Nanobody design against an FlxA-like protein from Oxalobacteraceae

Target sequence: MVSSVLSGSARRMELSVSAQDQISMILKSIKGLRKKVVLLQKQLMEETDPQARVLLSKQIQDLQNTIALLERQIAQIEEAERRRAQMRQQAQLDMAAEHKRREQ

Starting nanobody, numbered sequentially like the target: EVQLQASGGGLVQAGGSLRLSCAASGSVSYVQYMAWYRQSPGKERELVAKSDSGSTYYADSVKGRFTISNDAAKNTVDLQMNSLKPEDTAVYYCNAEVFVRVGGSLFDLDVWGQGTQVTVSS

Backbone model:
């Protein structure tokens, strides 16, 4: 479960169940890619052939670029959830203002 | 940085109940999974319960008696232990895989709490 339940911080983000599931799947991918980056970095430390080192360096960079793309996807989901929450709050404020006008 | 704190252990009679709680200190962006382990003297640490993305796992020895749950009001992950047996006597540890945000990037950490002693007398 992707959750902020264990956070002791003052702020937590409320996410829909769908967003939580999407983010959890993306986080699993990021973890897997970071493990592969670590393995390739270890191979690079031992590699002495210049052309092989160039290839390993490119593979590492490509994986790091993919991780960055996945982190952007999470940020997009977070922003969409933030906008949805703001629209719900505004709708509630509008309903409260209409109710108050009717009581006058 | 990120630390887990387990609490709620104690001495209880067989057939009794205890509720363990696990809280995190520090900034955590996401929790991927939560788990409870236990270790009896002379034995290896064993997985007791795990919550992972809406799925739960329980060891056969505790199924039907233990329940892992989130308590949003307390910001804890709890283990409700009912119908306790002397065989449940152990130090209980909470464990989590968390993600922390550093400079816009998300990094996974495997974090462990200090244990809390549970003793079940006959």
């Amino acid at each position: 479960m992707v959750s902020s339940v264990l956070s002791g911080s003052a702020r937590r983000m409320e996410l829909s169940v769908s967003a939580q599931d999407q983010i959890s799947m993306i986080l699993k991918s990021i973890k897997g890619l970071r493990k592969k980056v670590v393995l390739l970095q270890k191979q690079l430390m031992e590699e002495t052939d210049p052309q092989a080192r160039v290839l390993l360096s490119k593979q590492i960079q490509d994986l790091q670029n993919t991780i960055a793309l996945l982190e952007r996807q999470i940020a997009q989901i977070e922003e969409a959830e933030r906008r949805r929450a703001q629209m719900r709050q505004q709708a509630q404020l509008d309903m409260a203002a209409e109710h108050k006008r009717r009581e006058q | 940085e990120v630390q887990l704190q387990a609490s709620g252990g104690g001495l209880v009679q067989a057939g009794g109940s205890l509720r363990l709680s696990c809280a995190a200190s520090g900034s955590v962006s996401y929790v991927q999974y939560m788990a409870w382990y236990r270790q009896s003297p002379g034995k290896e640490r064993e997985l007791v319960a795990k919550s992972d993305s809406g799925s739960t796992y329980y060891a056969d020895s505790v199924k039907g008696r233990f329940t892992i749950s989130n308590d949003a009001a307390k910001n804890t992950v709890d283990l409700q232990m009912n119908s306790l047996k002397p065989e449940d006597t152990a130090v209980y540890y909470c464990n989590a895989e968390v993600f922390v945000r550093v400079g816009g990037s998300l990094f996974d950490l495997d974090v462990w709490g200090q244990g809390t002693q549970v003793t079940v007398s006959s």

The structures and binding effects described here are computed predictions, not measurements.

Trial 1 changes the nanobody's Gly54 to Tyr, in CDR2, and predicted affinity is higher. Glycine only grazes the target's Met1, whereas tyrosine reaches lightly toward Asp21, Ser24, Met25 and Lys28 on a target helix. Covering more of that helix may help, although the contacts are faint and the nanobody's Tyr30 loses its packing against target Val2. This variant becomes the template, the best design so far, on which further mutations are made.

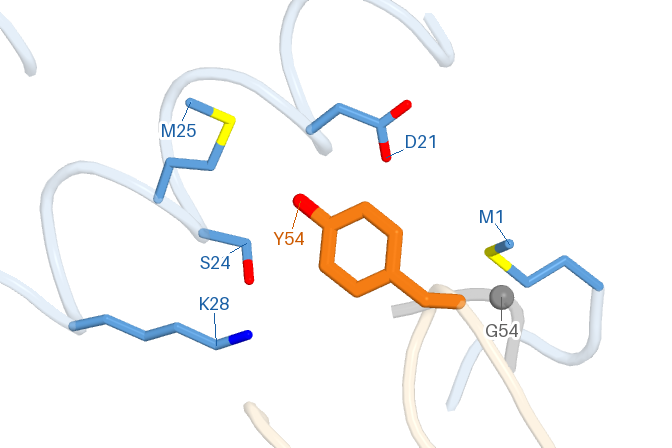
Gly54 to Tyr, with the old side chain in gray, the new one in orange, and target Met1, Asp21, Ser24, Met25 and Lys28 in blue. Here and below, any dashes link polar atoms that lie close in one sampled model; the text follows the consensus of the predictions, so the two can differ.

Trial 2 combines Ser105 to Leu and Asp108 to Tyr in CDR3. The variant is predicted to bind much more weakly. In the template, Ser105 lies at the edge of target Arg34 and Glu71, and Asp108 rests against target Lys31. The variant has no reliable docking position. Larger, greasier side chains may suit this charged patch poorly, but either mutation could be responsible. Neither is kept.

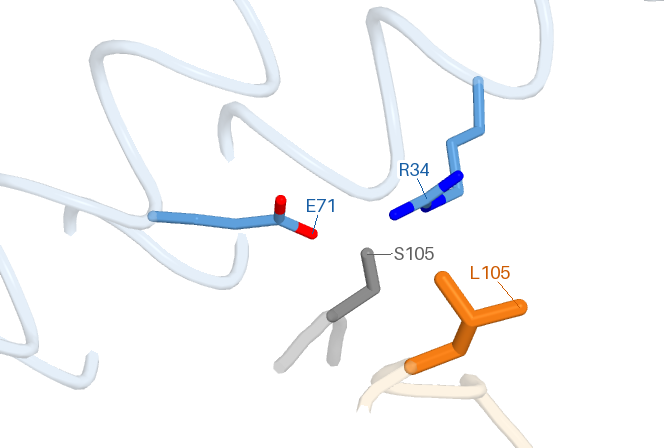
Ser105 to Leu near target Arg34 and Glu71, with the variant overlaid on the template's pose.

Trial 3, Val31 to Ser in CDR1, gives lower predicted affinity. Valine packs against the target's Leu6. Serine has a backbone hydrogen bond with target Ser3 but lacks that packing, which suggests that the hydrophobic contact matters. Val31 stays.

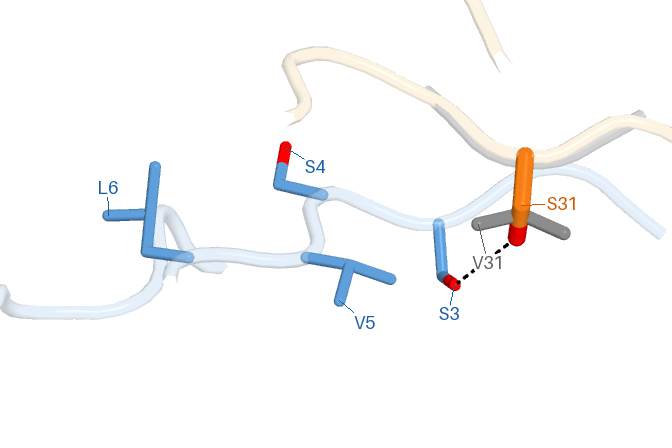
Val31 to Ser beside target Ser3, Ser4, Val5 and Leu6.

In trial 4, Tyr54 to Gly comes with Phe99 to Leu in CDR3, and predicted affinity is much lower. Tyr54 had light contacts along the target helix and Phe99 lay against target Leu27; the variant cannot be placed with confidence. Because this is simply the starting nanobody with Leu99, and the starting nanobody does dock, the smaller side chain at 99 is probably the main problem. The template is unchanged.

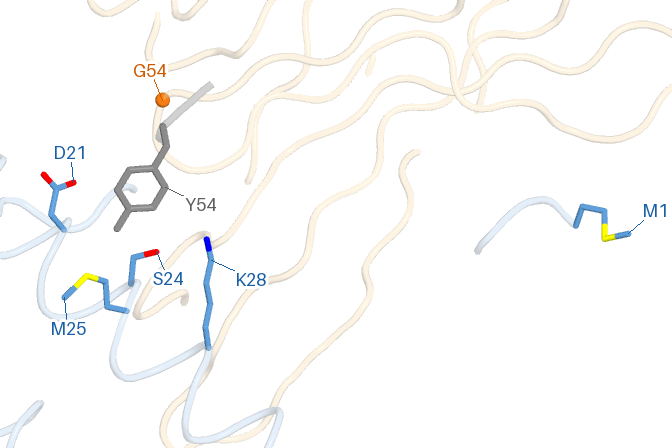
Tyr54 to Gly near target Met1, Asp21, Ser24, Met25 and Lys28.

Trial 5 changes Ser53 to Gly in CDR2, and the nanobody is predicted to bind more weakly. Serine brushes target Met1, Asp21 and Ser24, while glycine only skims Val2. The nanobody's Gln32 also stops packing against target Ser24, and its Asp108 against target Lys31. A more flexible loop may loosen the fit elsewhere. Ser53 is retained.

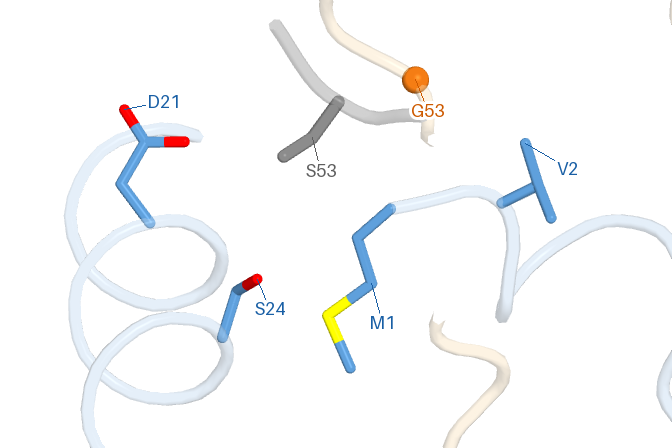
Ser53 to Gly with target Met1, Val2, Asp21 and Ser24.

Trial 6 pairs Ser27 to Tyr in CDR1 with Ser53 to Thr, leaving predicted affinity about the same. Ser27 grazes target Ala10, and Tyr27 finds no lasting partner. Threonine repeats serine's light contacts at 53, as its similar chemistry would suggest. Nanobody Val28 and Ser51 gain packing against target Ser7 and Val2, respectively, while nanobody Asn75 loses it against target Gly8. Neither mutation is carried forward.

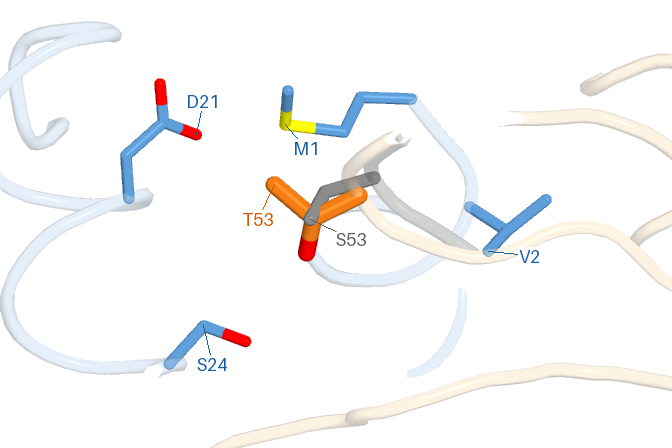
Ser53 to Thr with target Met1, Val2, Asp21 and Ser24.

With Leu106 to Tyr and Phe107 to Asp, both in CDR3, trial 7 is predicted to bind far more weakly. Leu106 packs against target Leu27 and Ile74, and its backbone hydrogen-bonds to Arg34 and Glu71. Tyrosine keeps the Leu27 and Arg34 contacts and adds a hydrogen bond to target Glu78, but loses Ile74 and Glu71. Phe107 lay against Arg34, whereas aspartate makes no stable contact despite its complementary charge. The nanobody shifts, and its Gln32 loses its hydrogen bonds to target Ser24. New contacts elsewhere apparently do not compensate, and both mutations are dropped.

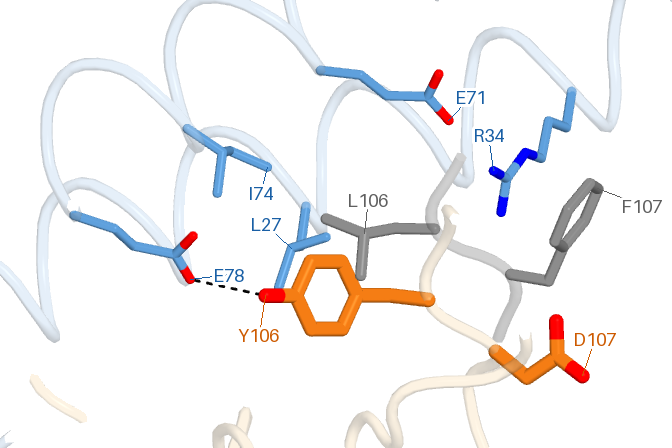
Leu106 to Tyr and Phe107 to Asp among target Leu27, Arg34, Glu71, Ile74 and Glu78.

Trial 8 makes two CDR1 mutations, Val31 to Phe and Gln32 to Arg. Predicted affinity is far lower. Position 31 gives up target Leu6 and merely brushes Gln20. Gln32 had hydrogen-bonded to both the side chain and backbone of target Ser24 and packed against Ser24 and Leu27. Arginine keeps one Ser24 bond and forms a salt bridge with target Asp21. The binding position moves, taking nanobody Tyr30 from target Ile23 and Leu27 toward Met13 and Leu15. The larger pair may not fit the original arrangement, and the template stays.

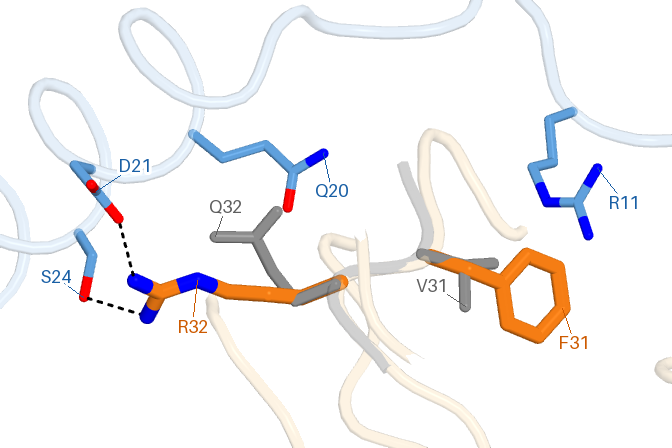
Gln32 to Arg and Val31 to Phe near target Arg11, Gln20, Asp21 and Ser24, with the template overlaid on the new pose.

Trial 9 introduces Phe99 to Glu and Phe107 to Glu, and the variant is predicted to bind much more weakly. The rings had rested on target Leu27 and Arg34, respectively; with the glutamates, no dependable complex emerges. Although the target is positively charged nearby, a carboxylate is probably a poor substitute for a ring against leucine. The two effects cannot be separated, and neither mutation is kept.

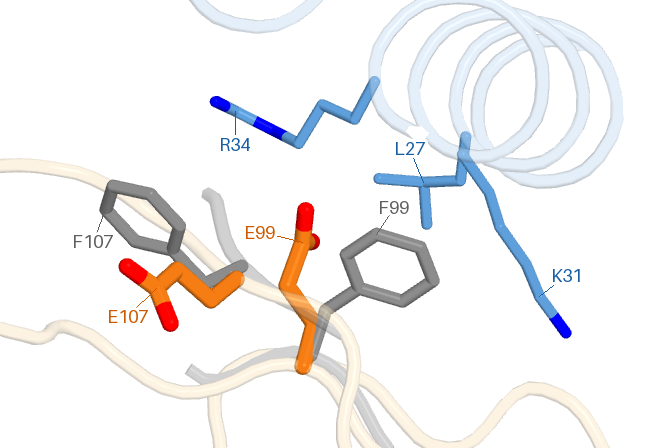
Phe99 to Glu and Phe107 to Glu near target Leu27, Lys31 and Arg34, with the variant overlaid on the template's pose.

For trial 10, Ser53 to Phe together with Phe107 to Ile, predicted affinity is higher. Where serine made only glancing contacts, Phe53 packs against target Met1, Val17, Gln20 and Asp21. Ile107 has less contact with target Arg34 than phenylalanine did. Nanobody Tyr54 gains a hydrogen bond to target Asp21, and the backbone of nanobody Val28 gains one to target Arg12. The fuller CDR2 contact is a plausible cause, though neither mutation is tested alone. Both enter the template.

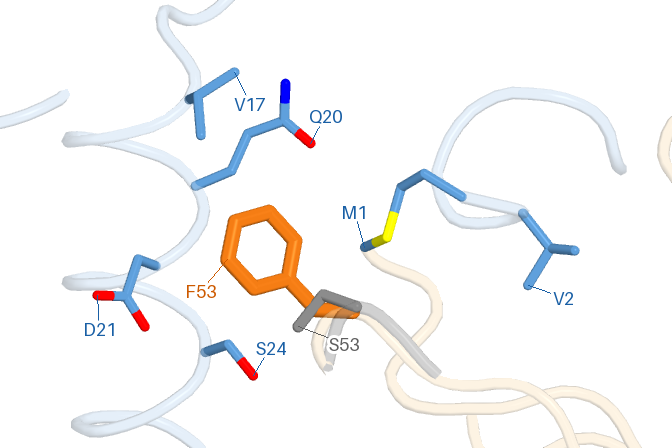
Ser53 to Phe with target Met1, Val2, Val17, Gln20, Asp21 and Ser24.

Trial 11 changes Ser29 to Ala in CDR1, with essentially no change in predicted affinity. Serine just reaches target Arg12, and alanine has no persistent contact. The bond from nanobody Val28 to Arg12 also disappears, so this edge of the interface seems to contribute little. The template keeps Ser29.

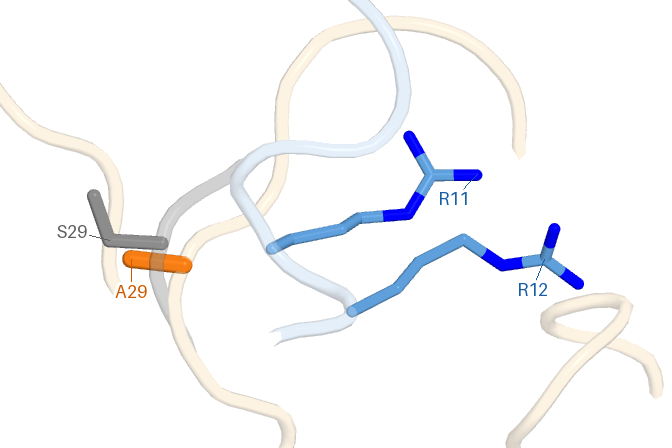
Ser29 to Ala near target Arg11 and Arg12.

Trial 12 combines Phe53 to Ser and Phe99 to Leu. This nanobody is predicted to bind far more weakly. It gives up the ring against target Met1, Val17, Gln20 and Asp21 as well as the ring against Leu27, and its placement becomes uncertain. Earlier templates dock with Ser53, so suspicion again falls on Leu99, although both losses may count. Both phenylalanines stay.

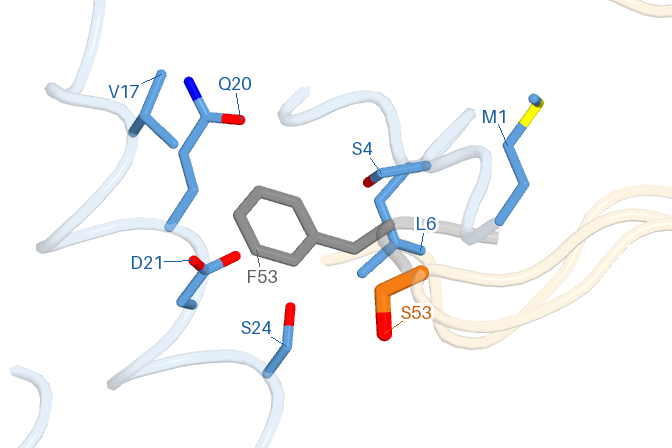
Phe53 to Ser with target Met1, Ser4, Leu6, Val17, Gln20, Asp21 and Ser24.

After Ile107 to Tyr in trial 13, predicted affinity is about level with the template's. Tyrosine packs against target Arg34, which isoleucine only grazes. An aromatic contact here thus appears optional, and Ile107 remains.

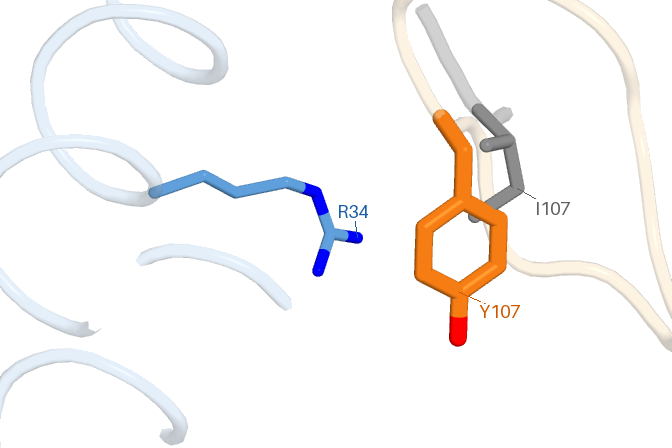
Ile107 to Tyr beside target Arg34.

Trial 14 makes Tyr54 to Thr and, in CDR3, Glu97 to Trp, and predicted affinity is much lower. Tyr54 had packed against and hydrogen-bonded to target Asp21, while Glu97 had packed against target Lys31 and formed a salt bridge with it. No convincing docked structure is found. Threonine may be too short to reach, and tryptophan cannot supply the negative charge. Both mutations are discarded.

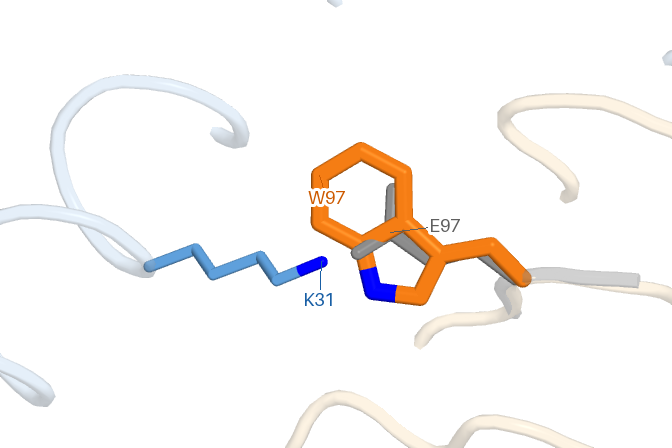
Glu97 to Trp beside target Lys31, with the variant overlaid on the template's pose.

Trial 15, with Val28 to Phe in CDR1 and Glu97 to Arg, is predicted to bind much more weakly. Val28 had packed against target Ser7, with a backbone bond to Arg12, and Glu97 had paired with target Lys31. The variant has no well-defined binding position. Arginine would be expected to repel the lysine, and both replacements of Glu97 remove the salt bridge, but each comes with another mutation that could share the blame. The template is unchanged.

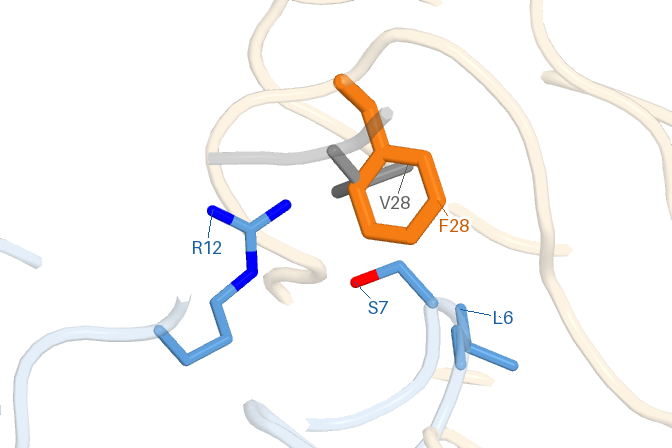
Val28 to Phe near target Leu6, Ser7 and Arg12, with the variant overlaid on the template's pose.

Trial 16 pairs Ser29 to Thr with Phe99 to Trp, and the variant is predicted to bind more tightly. Phe99 packed against target Leu27 alone, while the larger tryptophan ring spans Leu27, Ile30 and Lys31. Thr29 loses serine's faint contact with target Arg12. Nanobody Val28 also loses its bond to Arg12, and nanobody Leu106 its packing against Leu27. Since alanine at 29 made little difference, the broader hydrophobic cover at 99 is the likelier cause, though it is not isolated. Both mutations are kept.

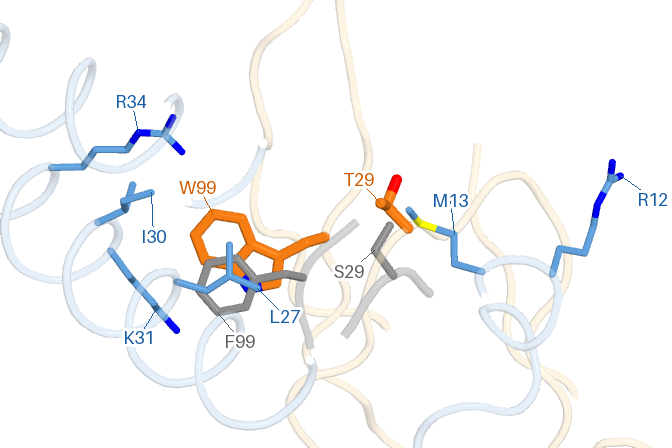
Phe99 to Trp and Ser29 to Thr with target Arg12, Met13, Leu27, Ile30, Lys31 and Arg34.

The best design overall carries Ser29 to Thr, Ser53 to Phe, Gly54 to Tyr, Phe99 to Trp and Phe107 to Ile. Its predicted affinity is much higher than the starting nanobody's, and its interface is modelled with confidence.

Final sequence: EVQLQASGGGLVQAGGSLRLSCAASGSVTYVQYMAWYRQSPGKERELVAKSDFYSTYYADSVKGRFTISNDAAKNTVDLQMNSLKPEDTAVYYCNAEVWVRVGGSLIDLDVWGQGTQVTVSS

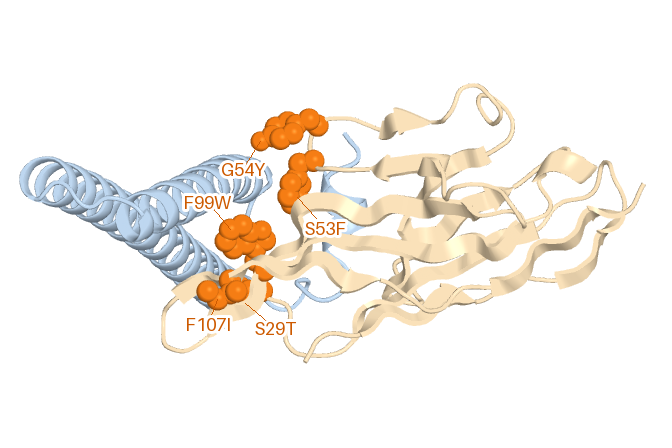
The final complex, with the target in pale blue, the nanobody in pale orange and the side chains that differ from the start as orange spheres.

Against this target, the predictions favor large aromatic side chains along the helix from Gln20 to Lys31. Nanobody Trp99 covers target Leu27, Ile30 and Lys31, Phe53 rests on Gln20, and Tyr54 packs against and hydrogen-bonds to Asp21. Tyr30, never mutated, lies on target Ile23 and Leu27 and bonds to Glu78. Smaller hydrophobic residues appear to suit other sites: nanobody Val31 and Met34 meet target Leu6, framework Val77 meets Val5, and Leu106 meets Ile74 while its backbone bonds to Arg34 and Glu71.

The favored designs also keep their polar pairings, with nanobody Gln32 at target Ser24, acidic Glu97 and Asp108 at Lys31, and the untested Arg101 at Glu78. Nanobody positions 27, 29 and 107 look more tolerant, although both variants with an acid at 107 fare poorly. The predictions argue against serine at 31 and glycine at 53. With less certainty, because the mutations come in pairs, they also disfavor leucine or glutamate at 99, loss of the acid at 97 or 108, and bulkier residues at 31, 32 and 106, even when these offer a new hydrogen bond or salt bridge.